User: How can a small protein grip a site that mixes an exposed strand edge, greasy side chains and several arginines? The target is the Pca regulon regulatory protein from Pseudomonadota, and the binder is a 93-residue minibinder.

Target: MVQGDRQFVDALARGLAILECLSRSHQPIGNRAISDAVGLAPSTVSRLTHTLSVLGYIRPTGTGRAYELTPKSLTLGYPVLAGLNLRDRARPHLEALSRKTGETAALAIRDGMYCTFVAVVQGTNMVSVRLATGGRLRMQVSAAGIALIAALPVQERRALAGRLRADLTRRGESTEEFDSALDACLANGFATIRNSWKEGIGGVAVPISFQDETAALTIPVATGSVSEAQMRGEIAELLMHEANAF

Starting binder: SATLKVNMNVLGKKKTVIFSSDEDRTEKLEAKDKDGNKYSITASVKDGTLTITLKYYNKKGKPKEKTVKVKIDDDSYLFEISAPVREGQKDDQ

Backbone model:
């Protein structure tokens, strides 16, 4: 039984929500935009952004009316990346995948019910999807997530899939596409998602493991630029080829 | 409102636009090669859907066009679209 009202510190949670809001923004944003995005009163946001600025995690831009994260924020994430042995080992494989396809290639790891991109080589094709290191995506809606689920031992996979299905149902989203994608991945050794999470976006992924670490190699694509046949053929074959080196 | 960042590049000329799902908007970037051939990217949002149209010339000098559509919603912050249009572009991908 959770006793969140006595042990849960609202001010801390709200401050972290502001940092997360800024991490998701394509540009510096001001207190009003932050207030709208996090659902907090303007006066609450003003006090929190003041505190975060005094602590050095955010700073005003040259205009003085918007905030951006400072390099101090990197100190929170870098140790996680530095502790991942698969990151350095995967780098040449990601480079080969991106060179051969012209698409973005990324390494994803599991974090609970999410996957997080921890290494990215951006694609050079005429239309490509760029990913940010540190980006998080629900496992049940991503090719990388499906590959990570498929790589689990049967009992753990069933338990996780059940929780992910329940989350889809809670959000009013289809479980049939998730189930179909997972079944296909188990049968074929690679995962595909195409237009079902987001119109115009797709992805292909395969699981890898090294020294008891498990991750996924993934290639996100713009589906108006990359056909399903390319995803299931050349791209999947290249991914499986590189995955065999692990 | 949801946003999506688009990085347009036509023959080295660059333009970055952040589109909103709540605002219909069109942005264009054009450049010509040494022979006067026009290359362009038109990025247009209508009713929350981004349409990118690229006009370019392939290695044989023939004019080509590619169109890509992407929906903008709350998850679009997870990625950006990059559209680098170059001379001598291969058509197969």
């Amino acid at each position: 039984m959770v006793q969140g009202d006595r042990q849960f510190v609202d001010a801390l949670a709200r401050g972290l929500a502001i940092l997360e809001c800024l991490s998701r923004s394509h540009q510096p944003i001001g207190n009003r935009a932050i207030s709208d995005a996090v659902g907090l009163a303007p006066s609450t946001v003003s006090r929190l952004t003041h505190t975060l600025s005094v602590l050095g995690y955010i700073r005003p831009t040259g205009t003085g009316r918007a905030y951006e994260l400072t390099p101090k924020s990197l100190t929170l994430g870098y140790p996680v990346l530095a502790g991942l042995n698969l990151r350095d080992r995967a780098r040449p494989h990601l480079e080969a995948l991106s060179r051969k396809t012209g698409e973005t290639a990324a390494l994803a790891i599991r974090d609970g019910m999410y996957c997080t991109f921890v290494a990215v080589v951006q694609g050079t094709n005429m239309v490509s999807v760029r990913l940010a290191t540190g980006g998080r995506l629900r496992m049940q809606v991503s090719a990388a997530g499906i590959a990570l689920i498929a790589a689990l031992p049967v009992q753990e996979r069933r338990a996780l899939a059940g929780r992910l299905r329940a989350d889809l149902t809670r959000r009013g989203e289809s479980t049939e596409e998730f189930d179909s994608a997972l079944d296909a991945c188990l049968a074929n050794g690679f995962a595909t998602i195409r237009n079902s999470w987001k119109e115009g976006i797709g992805g292909v992924a395969v699981p890898i493991s090294f020294q008891d670490e498990t991750a996924a190699l993934t290639i996100p694509v713009a589906t108006g630029s990359v056909s399903e046949a390319q995803m299931r053929g050349e791209i999947a074959e290249l991914l499986m080829h590189e995955a065999n080196a692990f | 409102s949801a946003t999506l960042k688009v990085n347009m590049n036509v023959l080295g000329k660059k333009k970055t636009v952040i589109f909103s799902s709540d605002e219909d908007r069109t942005e264009k970037l054009e450049a010509k090669d040494k022979d006067g051939n026009k290359y362009s990217i038109t990025a247009s949002v209508k009713d929350g859907t981004l349409t990118i149209t690229l006009k370019y010339y392939n290695k044989k000098g023939k004019p080509k066009e590619k169109t890509v559509k992407v929906k903008i919603d709350d998850d679009s912050y997870l990625f950006e679209i990059s559209a680098p249009v170059r001379e001598g572009q291969k058509d197969d991908q």

Expert: It has to satisfy backbone hydrogen bonds, cover nonpolar surface and accommodate charge. Initially, binder E80 and S82 pair backbones with target R130 and S128, while binder L54, Y56 and F79 cover nearby hydrophobic residues. All structures and outcomes here are computed, not measured.

User: Can Y77E with R86K be regarded as beneficial for engaging the target?

Expert: No, the pair is predicted to be detrimental. Binder 77 trades packing against target R24 for a backbone hydrogen bond to H26, and K86 loses the arginine's bond to target T124. Either change could be responsible.

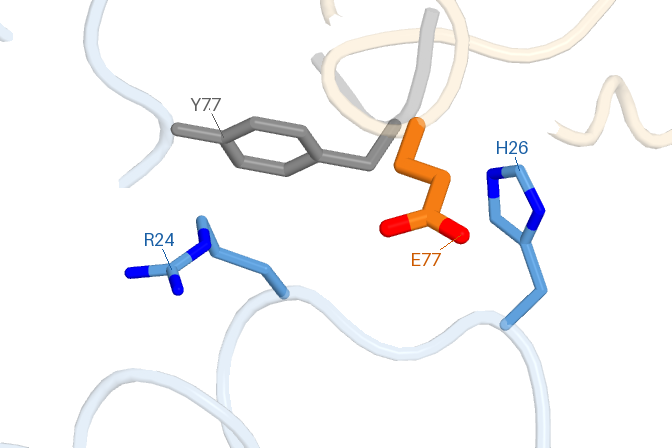
Y77E near target R24 and H26, with the old side chain gray, the new one orange and target residues blue. In every panel, a dashed line is a polar contact in that particular model; some don't hold up in repeat predictions, and the text doesn't count them.

User: Good or bad for binding: V68Q?

Expert: Bad, by prediction. Valine rests against target V127 and G224, whereas glutamine hydrogen-bonds to the G200 and G224 backbones. Binder K71 also loses its backbone pairing with target E199, so the new bonds apparently cost more than they supply.

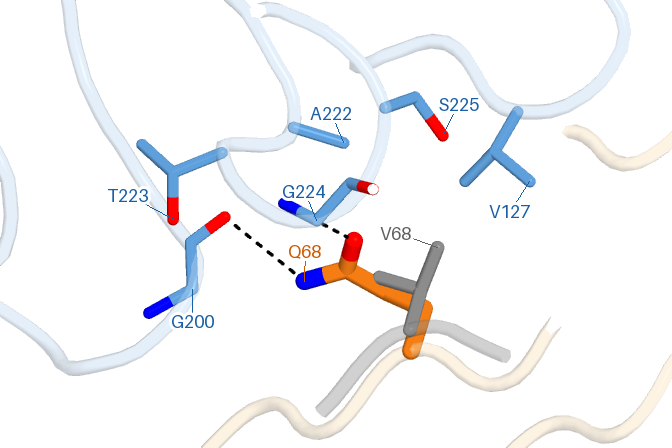
V68Q among target V127, G200 and G224.

User: Is it true that D75V would leave binding unaffected?

Expert: No, predicted binding drops. Aspartate packs against and hydrogen-bonds to target W197, while valine only grazes K198. Some binder packing on target M126 also goes. This loop position probably needs a polar group.

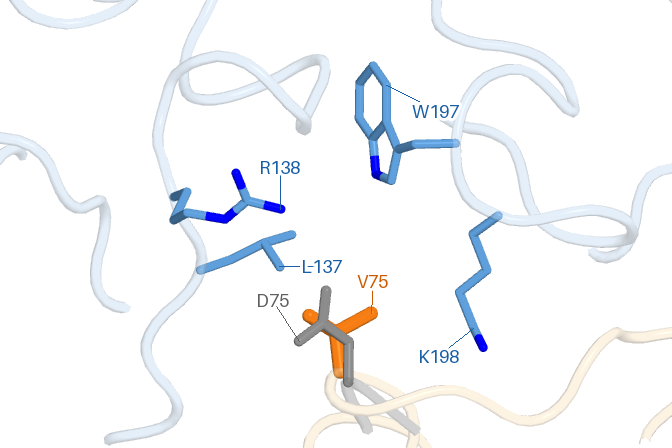
D75V near target W197 and K198.

User: Would F79D with A83R be beneficial?

Expert: No, the pair is predicted to be severely detrimental, with no reliable bound arrangement. Binder F79 had nestled among target V129, W197, K198 and I201, while A83 skimmed M126. Burying charge may be costly, but the substitutions' effects cannot be separated.

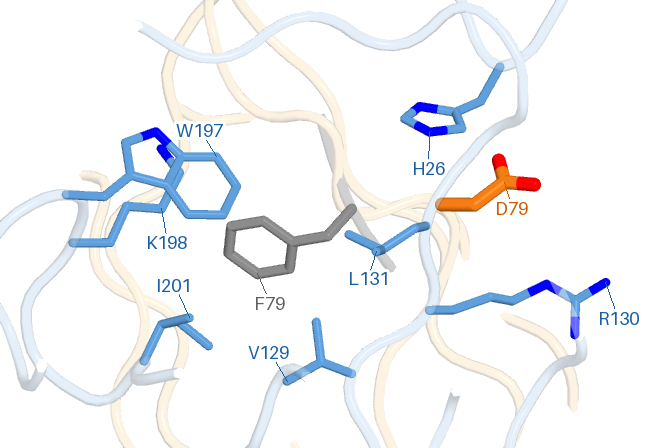
F79D beside target V129, W197, K198 and I201.

User: Good or bad: A83Y alone?

Expert: Very bad in the prediction, again without a dependable pose. Alanine's light contact with target M126 doesn't explain this. Since both variants with a large residue here fare badly, space may be tight.

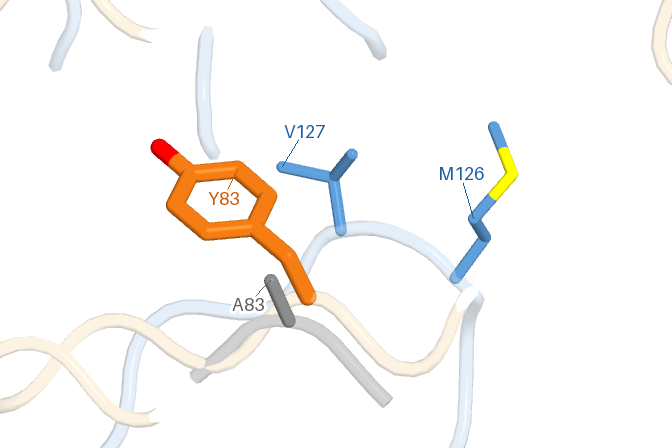
A83Y near target M126 and V127.

User: Would F79I with E80S leave binding unaffected?

Expert: Yes, predicted binding is essentially unaffected. Isoleucine reaches the same target residues as phenylalanine. Serine gives up the salt bridge to target R130 but keeps the backbone bond, suggesting that the ring and the charge are dispensable. The starting design remains the best design so far.

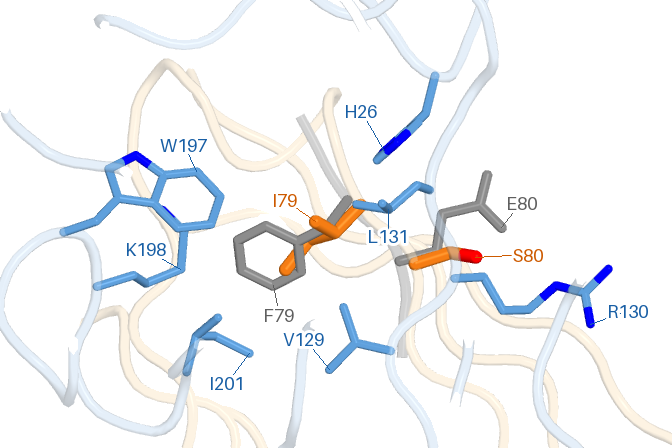
F79I and E80S near target V129, R130 and I201.

User: Can L4Y with L78P be considered beneficial?

Expert: No, the pair is predicted to be detrimental. Binder 4 stays at the fringe, near target H26. Position 78 leaves target R136, L137 and W197 for R24, so proline may be redirecting the loop, though neither substitution is isolated.

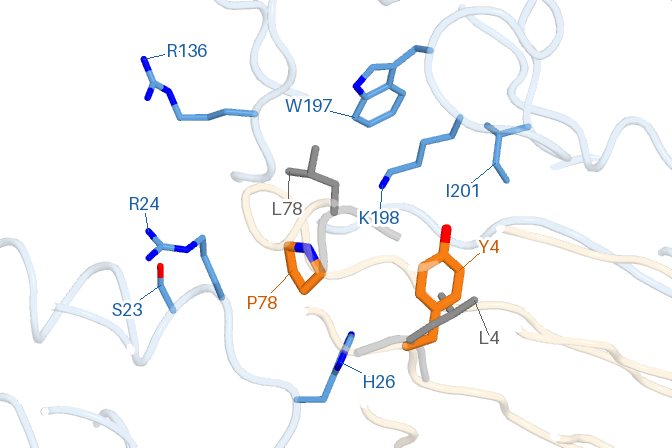
L78P and L4Y near target R24, H26, R136 and W197.

User: Good or bad: I81N with S82N?

Expert: Very bad, with no convincing complex predicted. Binder I81 lay lightly against target V127 through V129, and S82 paired with S128. Asparagine generally favors strands poorly, so the pair may unsettle this one.

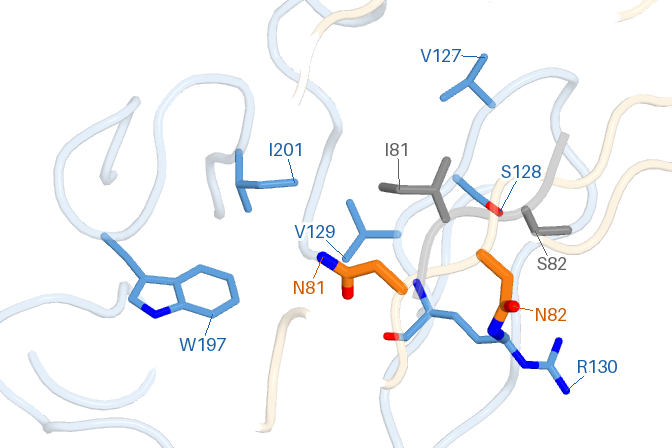
S82N and I81N along target V127, S128, V129 and R130.

User: Would binding be unaffected by L54P?

Expert: No, it is predicted to drop. Proline still touches target M126 and V127, although binder K66 shifts from M126 to target S225. The contacts explain little; proline's missing backbone NH may disturb the binder's own sheet.

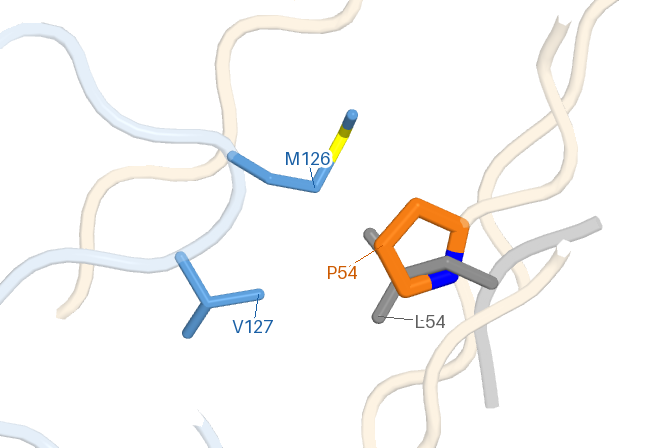
L54P against target M126 and V127.

User: Is D75N with Q89M beneficial?

Expert: No, the prediction is detrimental. Binder 89 still meets target M126, while N75 keeps its packing on target W197 but loses the hydrogen bond. Together with D75V, this hints that an acid suits position 75, though Q89M may contribute.

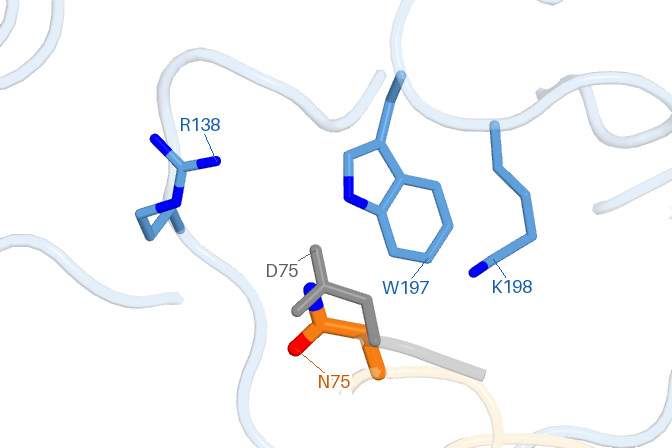
D75N near target R138, W197 and K198.

User: Good or bad: K5R?

Expert: Neither, as modelled. Arginine retains lysine's packing against target H26 and adds a hydrogen bond to its backbone. That bond may be too exposed to matter, and the substitution is not kept.

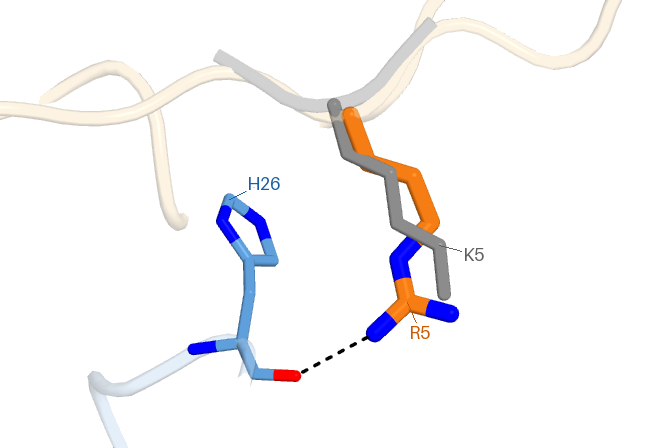
K5R beside target H26.

User: Is it true that Y56V would leave binding unaffected?

Expert: No, predicted binding drops sharply. Tyrosine lies against target M126, which valine no longer steadily reaches, and binder K66 and V85 lose that methionine too. The ring probably organizes a cluster around it.

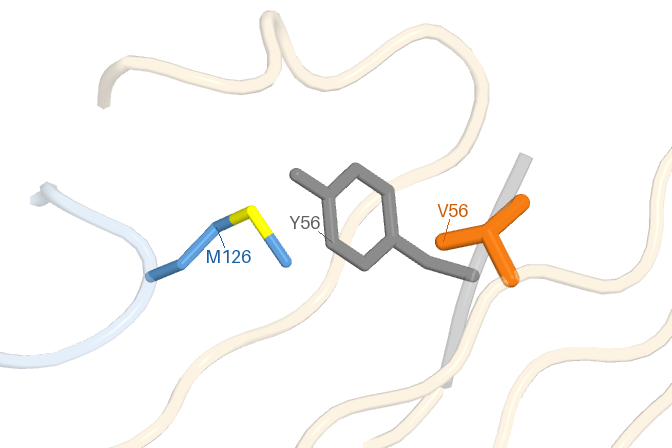
Y56V near target M126.

User: Can L4T with N7G be regarded as beneficial?

Expert: No, the pair is predicted to be detrimental. Binder 4 still brushes target H26, and position 7 loses only a glancing contact with target R130. These contacts hardly explain it; the binder's first strand may be less stable.

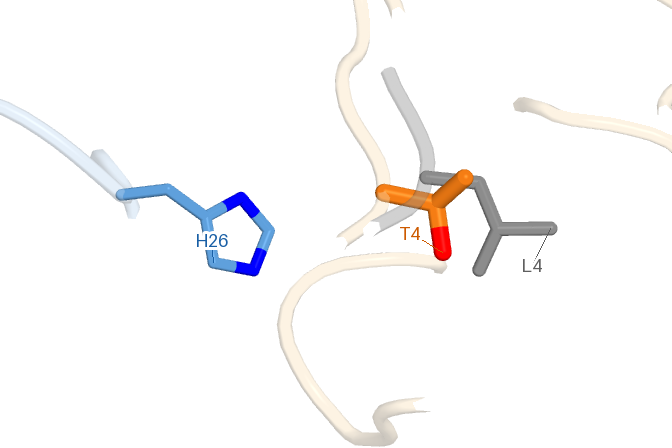
L4T near target H26.

User: Good or bad: D74E with L78A?

Expert: Good, by prediction, and this becomes the best design so far. Binder D74 had no steady partner, but the longer glutamate forms a salt bridge with target R171, despite nearby E173. Of leucine's contacts, A78 keeps only target L137, and binder D75 turns from target W197 to a salt bridge with R138. The loop seems to settle against the arginines, though neither substitution alone can take the credit.

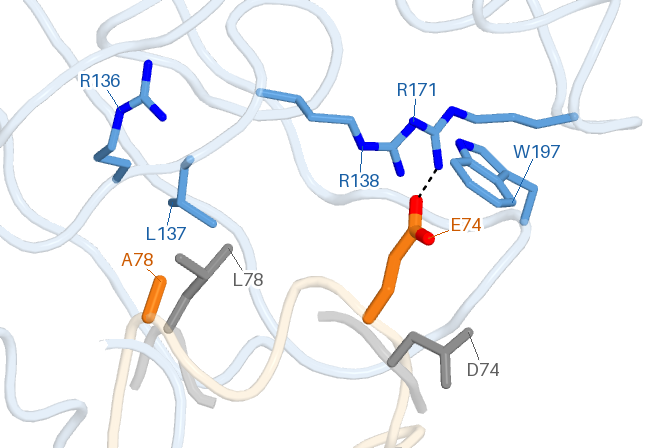
L78A and D74E near target L137, R138, R171 and W197.

User: On that new background, would P84V leave binding unaffected?

Expert: No, predicted binding rises, and this variant is now the best design so far. Proline packed against target N125 and M126 but had no backbone NH to donate. Valine has one and bonds to the M126 backbone, plausibly extending the shared sheet. Binder K66 also gains a hydrogen bond to target S225, while E80 loses its salt bridge to target R130.

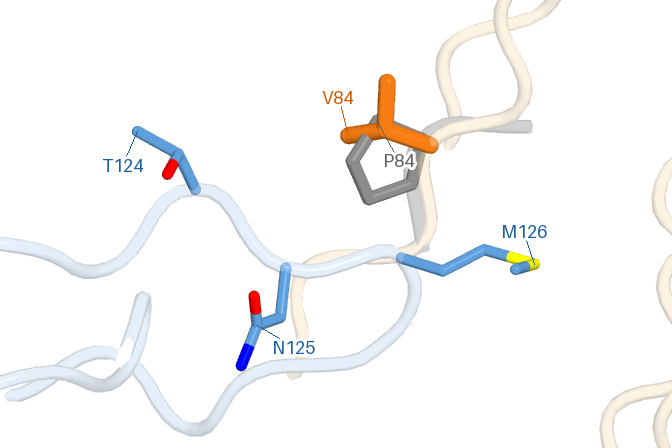
P84V alongside target T124, N125 and M126.

User: Is adding L54G with S82F beneficial?

Expert: No, the pair is predicted to be strongly detrimental. Glycine abandons leucine's packing on target M126 and V127. Binder F82 keeps serine's contacts with target S128 and R130 and adds Q122. Losing leucine looks the likelier cause, but that is an inference.

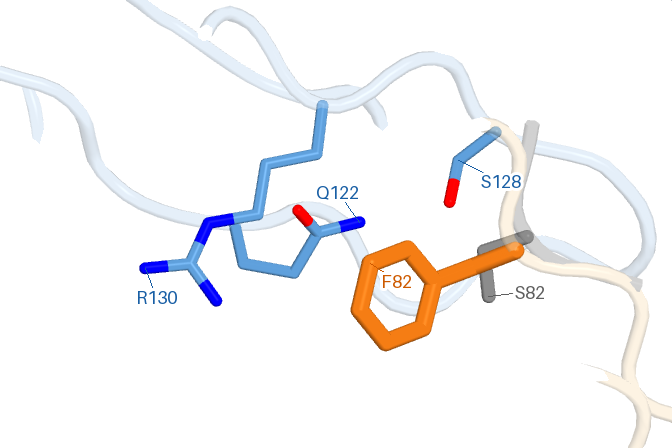
S82F near target Q122, S128 and R130.

User: Good or bad: L4I with D75E?

Expert: Neither, in the prediction, so the pair is not kept. Binder 4 remains marginal at target H26. E75 keeps the salt bridge to target R138 and bonds to W197, but binder E74 loses its bridges to R138 and R171. Gains and losses may cancel.

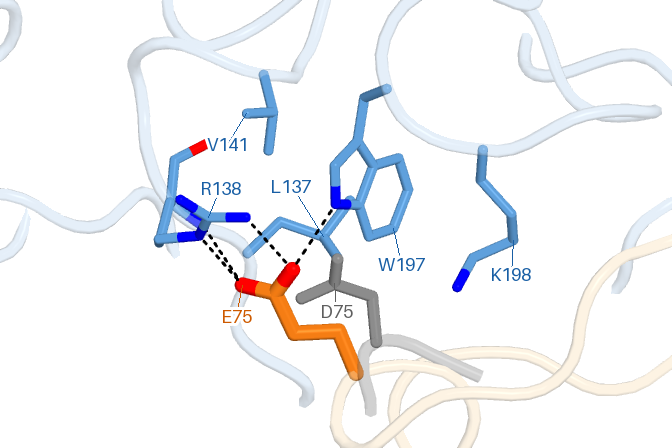
D75E near target L137, R138 and W197.

User: Which design is best overall, and what does this target want?

Expert: The design carrying D74E, L78A and P84V is predicted to be far better than the start, with a confidently modelled interface.

Final binder: SATLKVNMNVLGKKKTVIFSSDEDRTEKLEAKDKDGNKYSITASVKDGTLTITLKYYNKKGKPKEKTVKVKIDEDSYAFEISAVVREGQKDDQ

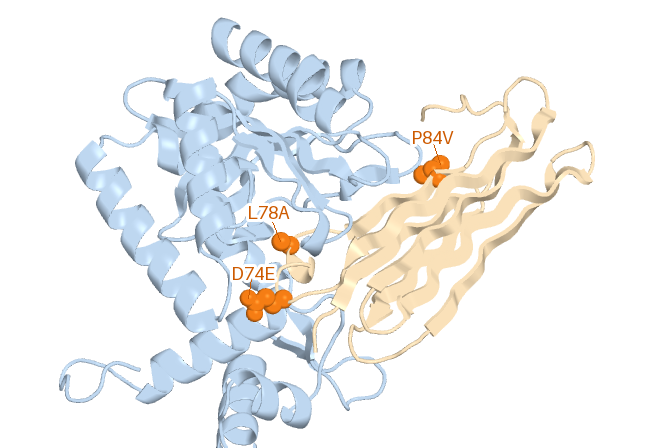
The final complex, with the target pale blue, the binder pale orange and the substituted side chains as orange spheres.

The predictions favor a binder strand whose positions 80, 82 and 84 pair backbones with target R130, S128 and M126, with valine preferred to proline at 84. They favor hydrophobic cover around target M126 and V127 from binder L54, V68 and especially the aromatic Y56. Binder 79 appears to suit a large nonpolar side chain against target V129 and I201. Acids at binder 74 and 75, accompanied by alanine at 78, complement target R138 and R171.

The predictions disfavor bulk at binder 83, proline at 54, a short side chain at 56 and glutamine at 68. Less certainly, they also disfavor removing the acid at 75, placing charge at 79 or putting asparagines at 81 and 82.